The surface this nanobody covers is largely helical, with a neighbouring stretch of loop near the target's C-terminus, and it mixes aromatic and aliphatic side chains with polar ones. The target is a probable Fe(2+)-trafficking protein from the Terrabacteria group.

Target sequence: MSRTVHCVKLGKDLPGLEEPPFPGALGERIYENVSAEAYELWKPHLTTIINHYGLNPADPETRRMLRQEMEAFFFGQENLEADNLSPDTVQQ

Starting nanobody: QVKLQESGGGLVQPGESLTLSCAVSVRDYMVGTLGWYRQAPGKQREMVASIIIGGNTKYLDSVKGRFTVSRDNTKNTVKLQMNSLKPEDTAIYYCNAELVRSGLFYQYWGQGTQVTVSS

Co-folded model of the target and the binder:
Amino acid sequence: MSRTVHCVKLGKDLPGLEEPPFPGALGERIYENVSAEAYELWKPHLTTIINHYGLNPADPETRRMLRQEMEAFFFGQENLEADNLSPDTVQQ
Amino acid sequence: QVKLQESGGGLVQPGESLTLSCAVSVRDYMVGTLGWYRQAPGKQREMVASIIIGGNTKYLDSVKGRFTVSRDNTKNTVKLQMNSLKPEDTAIYYCNAELVRSGLFYQYWGQGTQVTVSS
Repeated sequence: MSRTVHCVKLGKDLPGLEEPPFPGALGERIYENVSAEAYELWKPHLTTIINHYGLNPADPETRRMLRQEMEAFFFGQENLEADNLSPDTVQQ
Repeated sequence: QVKLQESGGGLVQPGESLTLSCAVSVRDYMVGTLGWYRQAPGKQREMVASIIIGGNTKYLDSVKGRFTVSRDNTKNTVKLQMNSLKPEDTAIYYCNAELVRSGLFYQYWGQGTQVTVSS
């Protein structure tokens, strides 16, 4: 039986993950607040940035950067206004 | 807030060298691609050199062998070493950064630094 979470990424109640995706505070936060569907959206984005920027997933610094981006991917909407940025608009 | 600050431009004679530097000041962004573009009067802006976080580079054909792009990922600084400068390298040089946050990609530009190579 799947559990339901209010998915902060997709803004609605959806089936959650069966268990935290990894140990620690971020894994627990994702488990409580991110649907299984939203977690699947992260996977293509992860692949894109690894390939686009030539990242080495075995490198500890790369892992730290990717975890930071994962946190922003799921929860970063709350911080965008504080940074005075427009994620939907690319202006030059 | 995001700021790109170029330095190192100036007036030189043909055959001399310059090093351009750009410091990228950001918080909570992945700084993915850093690069240098240039624009001479009456011409379109063109890519001169770029470097991704993993270290791979791209160069405009006319500068290959003379220019070298490098980056310091700890300081988010990109440099362009310009050797064997020619009058046709005269242009305003712009720093460019591609940043990533929350699944989105952003482009930011510096204000430019003038490089003049006079015969």

Numbering runs sequentially along each chain, without an antibody scheme. All structures and outcomes here are computed predictions, and real binding may differ.

The target's helices present His45, Ile49, His52 and Tyr53, along with Met65, Gln68, Glu69 and Ala72, while the loop supplies Leu85 and Pro87. Each mutant is compared with the parent, the best design so far. Substitutions always refer to the nanobody.

## Mutant 1

Glu98Lys/Ser102Asp changes two CDR3 residues. Glu98 hydrogen-bonds to target His52 and Tyr53, while Ser102 bonds through its backbone to target Glu69 and through its side chain to the backbone of Ala72. The mutant underperforms the parent in silico by a wide margin, and no reliable pose emerges. Lysine cannot accept hydrogen bonds as glutamate does, and aspartate may be repelled by Glu69.

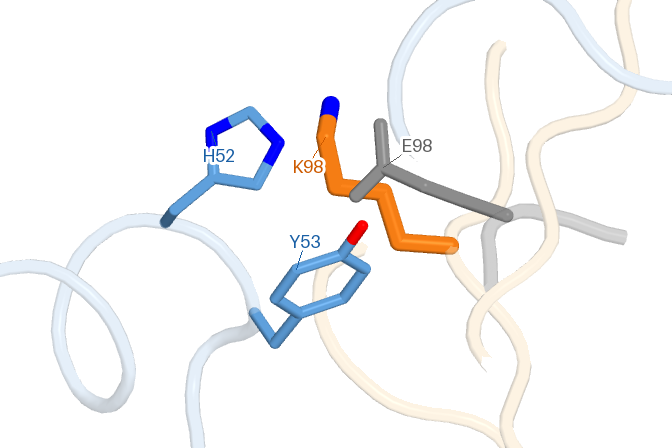
Glu98Lys beside target His52 and Tyr53, with the old side chain gray, the new one orange and target residues blue. Each close-up shows one of several predicted models, with close polar atoms joined by dashes; the discussion ignores those that don't recur across predictions.

## Mutant 2

In Glu98Ile/Gly103Leu/Phe105Val, Glu98 changes alongside Gly103, whose backbone bonds to target Glu69, and Phe105, which rests against target His45, Ile49 and Tyr53. This combination heavily underperforms in silico, leaving its placement uncertain. Lost hydrogen bonds, a crowded backbone and a missing aromatic ring could each contribute.

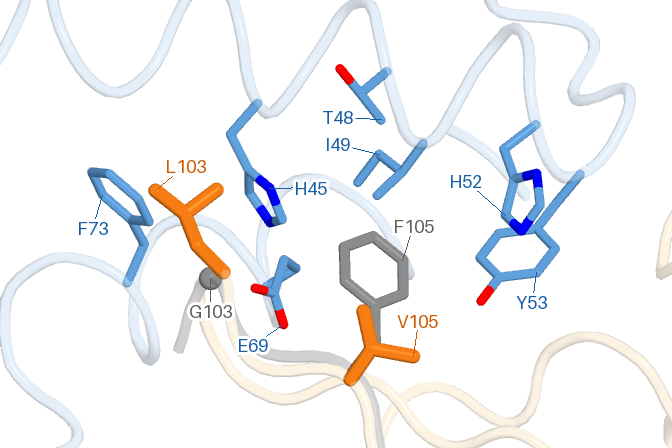
Phe105Val and Gly103Leu, overlaid on the parent's pose, near target His45, Ile49, Tyr53 and Glu69.

## Mutant 3

Tyr29Met/Glu98Val replaces a CDR1 tyrosine that grazes target Leu85, and the glutamate bonded to target His52 and Tyr53. It underperforms in silico and cannot be placed with confidence. Valine's side chain makes no hydrogen bonds, so position 98 is the likelier cause.

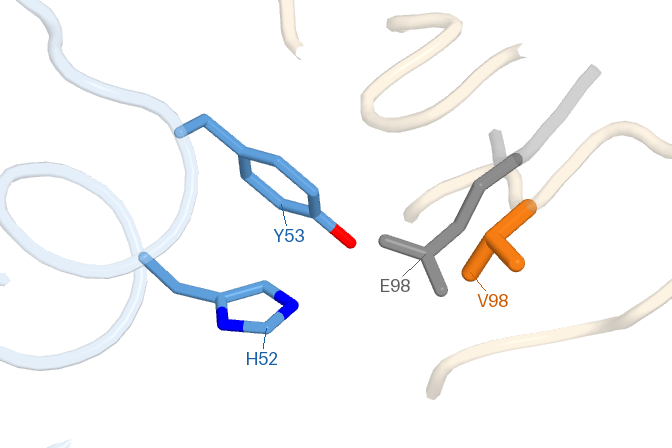
Glu98Val with target His52 and Tyr53.

## Mutant 4

Gly103Arg/Leu104Phe alters the glycine bonded to target Glu69 and a leucine lying against target Pro87. In silico, the pair underperforms the parent, with no dependable pose. Arginine might seem a natural partner for Glu69, but the existing bond uses the backbone, whose shape may depend on glycine.

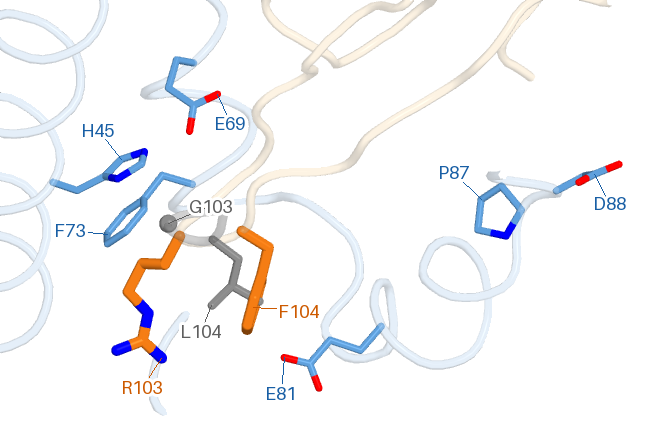
Gly103Arg and Leu104Phe near target Glu69, Phe73 and Pro87.

## Mutant 5

Arg27Lys/Asp28Pro/Gly32Pro changes three CDR1 residues that only brush target Asp83, Gln68 and Tyr53, respectively. The mutant underperforms in silico, and its position on the target is unresolved. Such light contacts explain little, though two prolines could distort the loop.

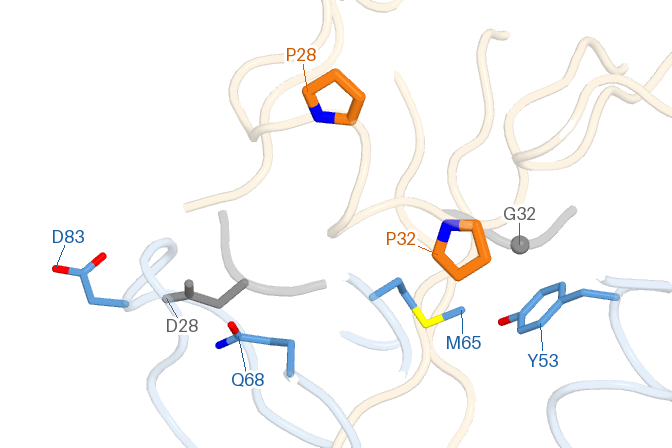
Gly32Pro and Asp28Pro near target Tyr53 and Gln68.

## Mutant 6

Met30Tyr/Leu104Thr replaces the residues that sit against target Met65 and Pro87, respectively. The result underperforms in silico, without a trustworthy pose. A rigid tyrosine may fit poorly where flexible methionine lay, and threonine offers less nonpolar surface than leucine.

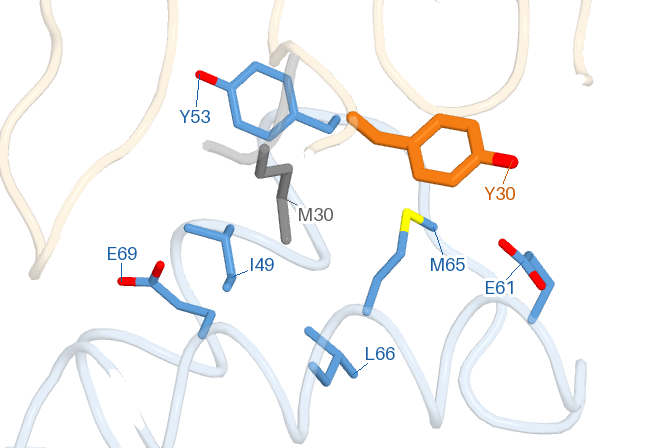
Met30Tyr, overlaid on the parent's pose, near target Ile49, Tyr53 and Met65.

## Mutant 7

Gly54Thr/Glu98Asp/Phe105Lys involves three neighbours of target Tyr53. Gly54 in CDR2 bonds to it backbone to backbone, Glu98 hydrogen-bonds to it and His52, and Phe105 covers it along with His45 and Ile49. The mutant underperforms in silico and has no convincing placement. Aspartate keeps the charge but may fall short of its partners, while lysine brings charge to a largely nonpolar patch.

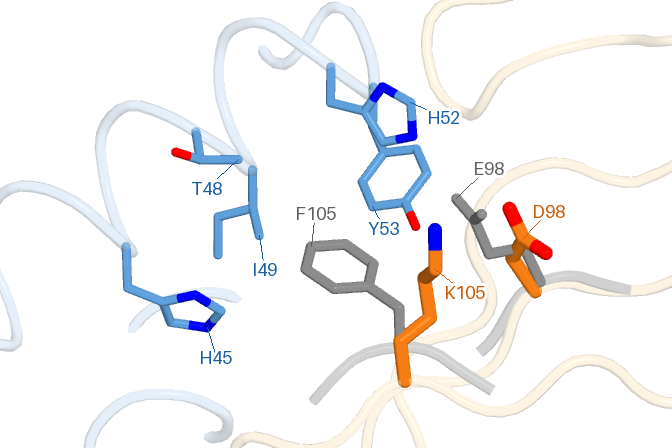
Phe105Lys and Glu98Asp, overlaid on the parent's pose, near target His45, Ile49, His52 and Tyr53.

## Mutant 8

With Asp28Tyr/Met30Val/Val100Asn, the outgoing residues skim target Gln68, lean on Met65 and press against Tyr53, respectively. This design underperforms in silico, and its pose is uncertain. Valine may be too short at 30, and asparagine too polar to replace the packing at 100.

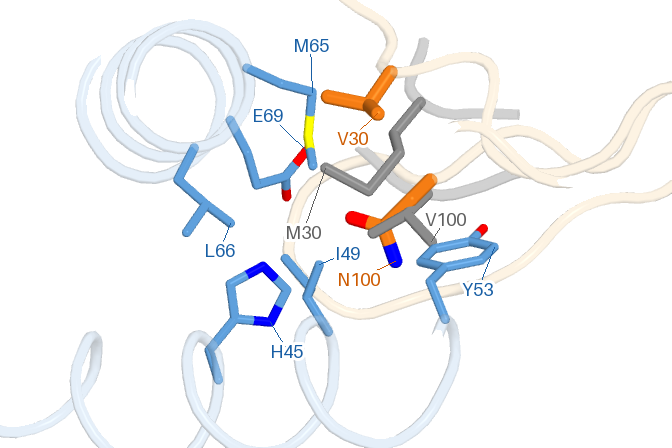
Met30Val and Val100Asn near target Ile49, Tyr53 and Met65.

## Mutant 9

In Tyr29Phe/Arg101Leu/Leu104Phe, Tyr29 grazes target Leu85, Arg101 loosely contacts target Glu69, Ala72, Gly76, Asn79 and Leu80, and Leu104 lies against target Pro87. The mutant outperforms the parent in silico by a wide margin and becomes the new parent.

Phe29 lightly touches Gln68 and Leu85, Leu101 brushes only Glu69 and Ala72, and Phe104 has no persistent target contact. These contacts do not explain the gain, although shedding a poorly engaged charge at 101 might help. Since Phe104 is tolerated here, Arg103 looks the likelier problem in mutant 4.

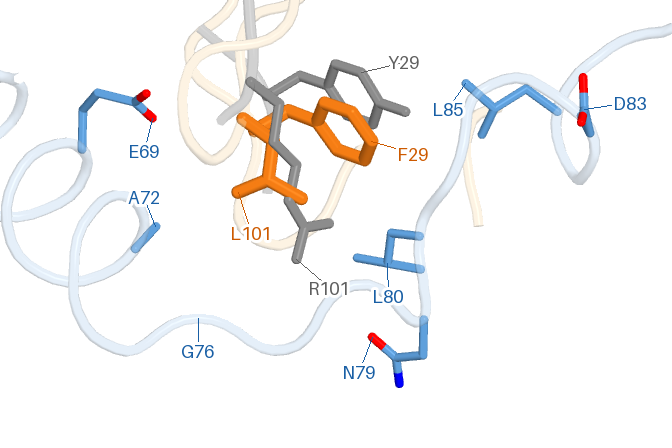
Arg101Leu and Tyr29Phe near target Glu69, Ala72, Leu80 and Leu85.

## Mutant 10

Ile52Met/Tyr108His changes a CDR2 isoleucine resting on target Tyr53 and a tyrosine that just reaches target Thr89. It underperforms the new parent badly in silico, and no reliable pose remains. Methionine may support the Tyr53 ring less well than branched isoleucine, though His108 could also contribute.

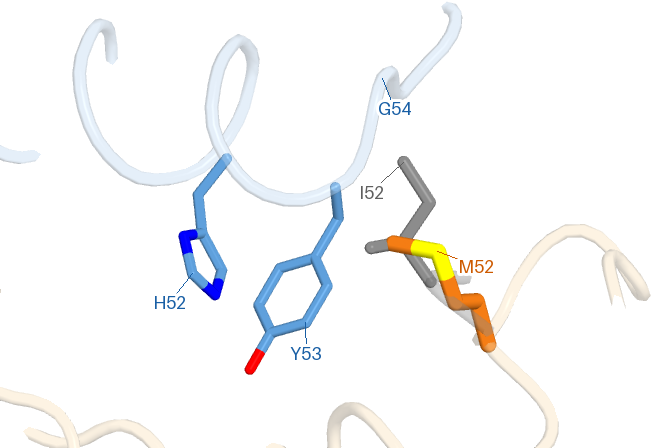
Ile52Met beside target His52, Tyr53 and Gly54.

## Mutant 11

Ile53Leu/Ser102Arg replaces an isoleucine nestled against target Tyr53 and Leu55, and the serine bonded to target Glu69 and Ala72. The mutant underperforms in silico.

Leu53 keeps both contacts and adds target Met65. Arg102 retains the backbone bond to Glu69 and lies against Ala72 and Gly76, without serine's bond to Ala72. Elsewhere, nanobody Phe105 loses target Ile49. Arginine's bulk may shift CDR3, but the contacts do not settle the cause.

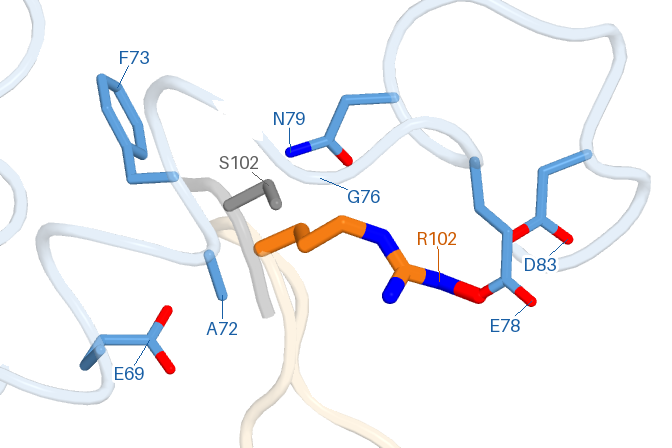
Ser102Arg near target Glu69, Ala72, Phe73 and Gly76.

## Mutant 12

Asp28Glu/Ser102Ala lengthens an aspartate that skims target Gln68 and trims the serine bonded to target Glu69 and Ala72. In silico this mutant outperforms the parent, and both substitutions are carried forward.

Glu28 now makes a backbone hydrogen bond to Gln68. Ala102 keeps the backbone bond to Glu69 and fits against Ala72, so serine's hydroxyl appears dispensable. A methyl group plausibly suits this close approach to the helix, but either substitution could account for the gain.

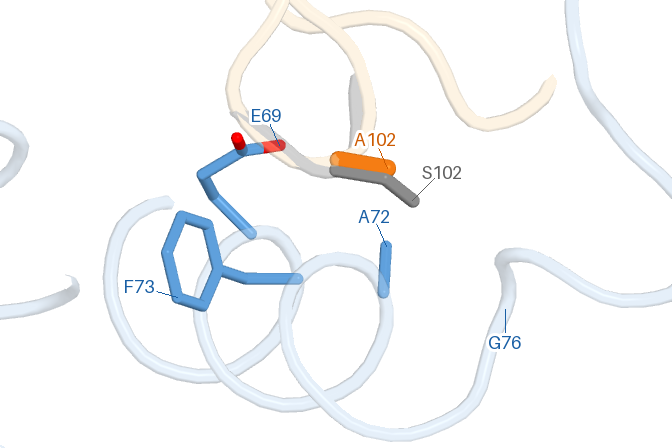
Ser102Ala near target Glu69, Ala72, Phe73 and Gly76.

## Mutant 13

In Ile53Lys/Phe105Leu, Ile53 contacts target Tyr53 and Leu55 and shares a backbone bond with Tyr53, while Phe105 covers target His45, Ile49 and Tyr53. The pair severely underperforms in silico and cannot be confidently placed. Lysine probably suits its nonpolar surroundings poorly, and leucine lacks phenylalanine's broad, flat face.

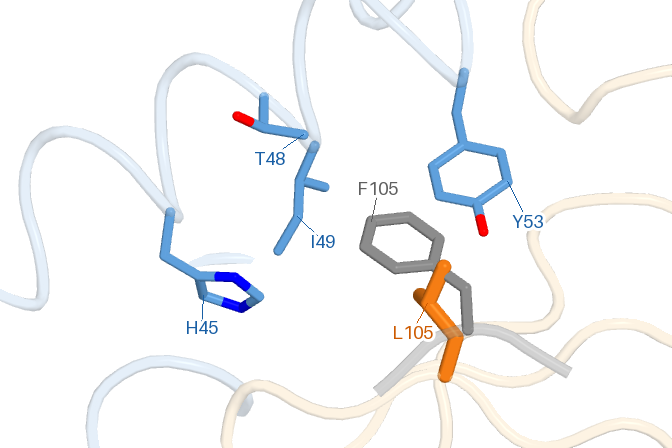
Phe105Leu near target His45, Thr48, Ile49 and Tyr53.

## Mutant 14

Gly54Asp/Ala102Arg enlarges two small residues: Gly54, bonded to the backbone of target Tyr53, and Ala102, which bonds to target Glu69 and touches Ala72. The design underperforms by a large margin in silico, with its pose unresolved. Both sites approach the target through their backbones and may have little room for charged side chains.

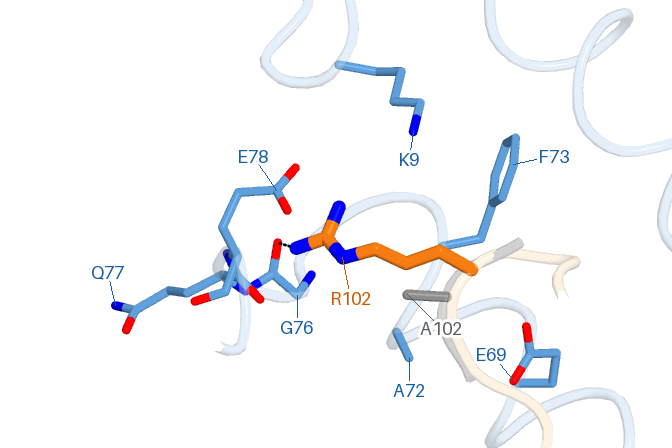
Ala102Arg near target Glu69, Ala72, Phe73 and Gly76.

## Mutant 15

Gly32Glu/Gly54Arg/Tyr106Trp replaces a glycine grazing target Tyr53, the glycine bonded to that residue's backbone, and a tyrosine with no lasting target contact in this parent. It greatly underperforms in silico and yields no dependable pose. Two long, charged side chains near Tyr53 may cause crowding, while tryptophan's effect is unclear.

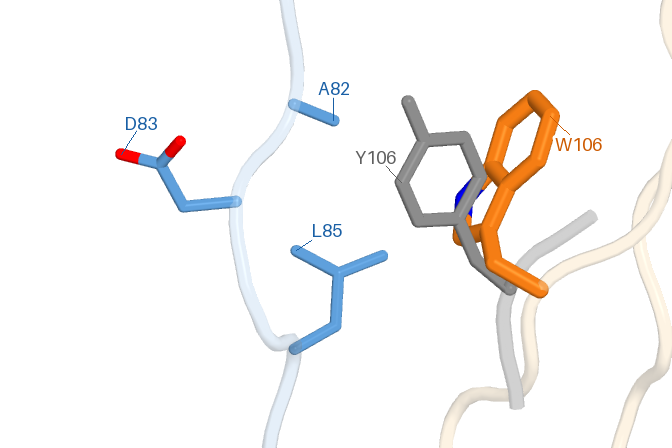
Tyr106Trp, overlaid on the parent's pose, near target Ala82, Asp83 and Leu85.

## Mutant 16

Met30Ile/Leu101Tyr changes a methionine now lying against target Ile49, Tyr53 and Met65, and a leucine that only brushes target Glu69 and Ala72. This mutant outperforms the parent in silico and takes its place.

Ile30 keeps Ile49 and Met65, exchanging Tyr53 for Glu69. Tyr101 settles against target Ala72, Leu80 and Leu85, so its ring may fill space that leucine left open, although the two substitutions cannot be separated. Nanobody Phe105 loses Ile49, as in mutant 11, which suggests that contact is not decisive.

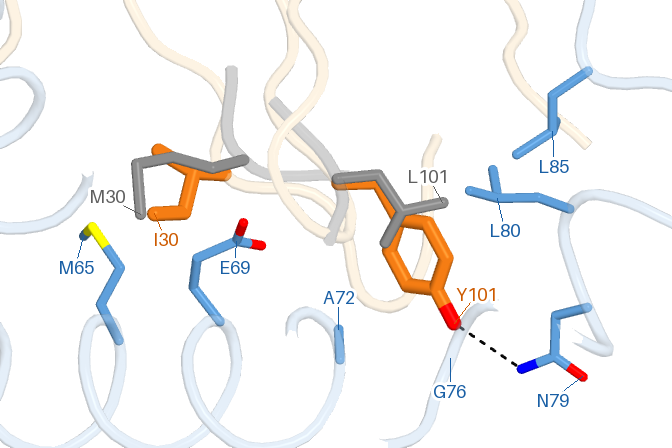
Met30Ile and Leu101Tyr near target Met65, Glu69, Ala72, Leu80 and Leu85.

## Mutant 17

Glu98Thr/Ala102Leu alters the glutamate that bonds to target His52 and Tyr53 and also rests on Tyr53, together with the alanine beside target Glu69 and Ala72. In silico the mutant underperforms sharply, and its placement is uncertain. Threonine is probably too short to reach glutamate's partners, and leucine may be too large beside the helix.

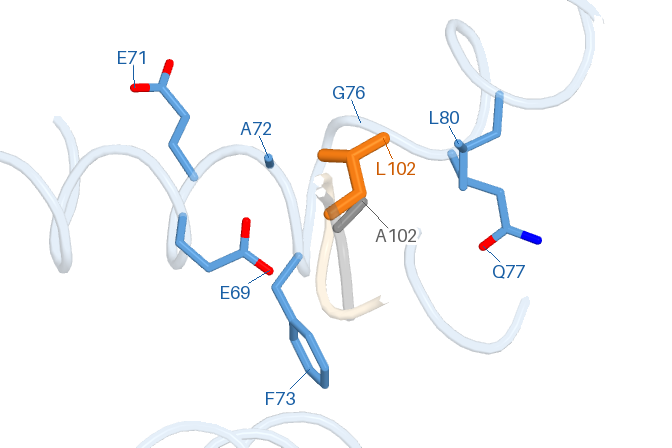
Ala102Leu, overlaid on the parent's pose, near target Glu69, Ala72, Phe73 and Gly76.

## What the predictions favor

The best design is mutant 16, which carries Asp28Glu/Tyr29Phe/Met30Ile/Arg101Tyr/Ser102Ala/Leu104Phe relative to the start. It far outperforms the starting nanobody in silico, and its interface is predicted with confidence.

Final nanobody: QVKLQESGGGLVQPGESLTLSCAVSVREFIVGTLGWYRQAPGKQREMVASIIIGGNTKYLDSVKGRFTVSRDNTKNTVKLQMNSLKPEDTAIYYCNAELVYAGFFYQYWGQGTQVTVSS

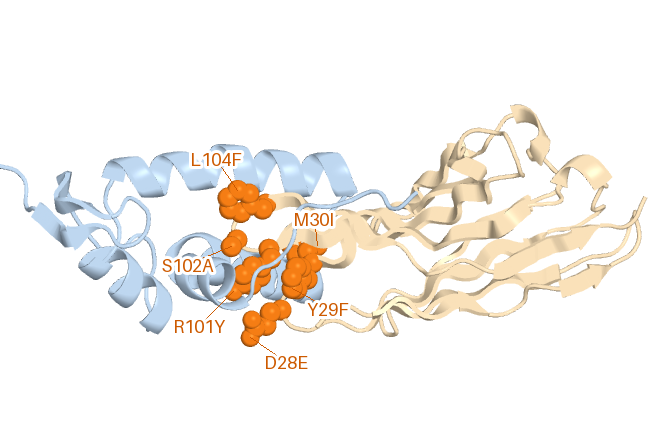
The final complex, with the target pale blue, the nanobody pale orange and side chains that differ from the start as orange spheres.

Because substitutions always came in groups, preferences at single positions are inferences. The predictions favor surrounding target Tyr53 with nonpolar side chains from nanobody Ile52, Ile53, Val100 and Phe105, the last also covering target His45. They favor glutamate at 98 for hydrogen bonds to target His52 and Tyr53, and glycine at 54 for the backbone pairing with Tyr53.

Along target Met65 to Ala72, the preferred binder offers backbone hydrogen bonds, from Glu28 to Gln68 and from small Ala102 and Gly103 to Glu69. A medium-sized aliphatic residue at 30 meets target Ile49 and Met65. Toward the target's loop, aromatic rings fit well: Tyr101 against Ala72, Leu80 and Leu85, Phe29 against Leu85, and Tyr106 against Pro87.

The predictions argue against replacing Glu98 or Phe105, adding side chains at Gly54 or Gly103, placing bulk or charge at 102, and putting polar groups where nonpolar ones pack around target Tyr53.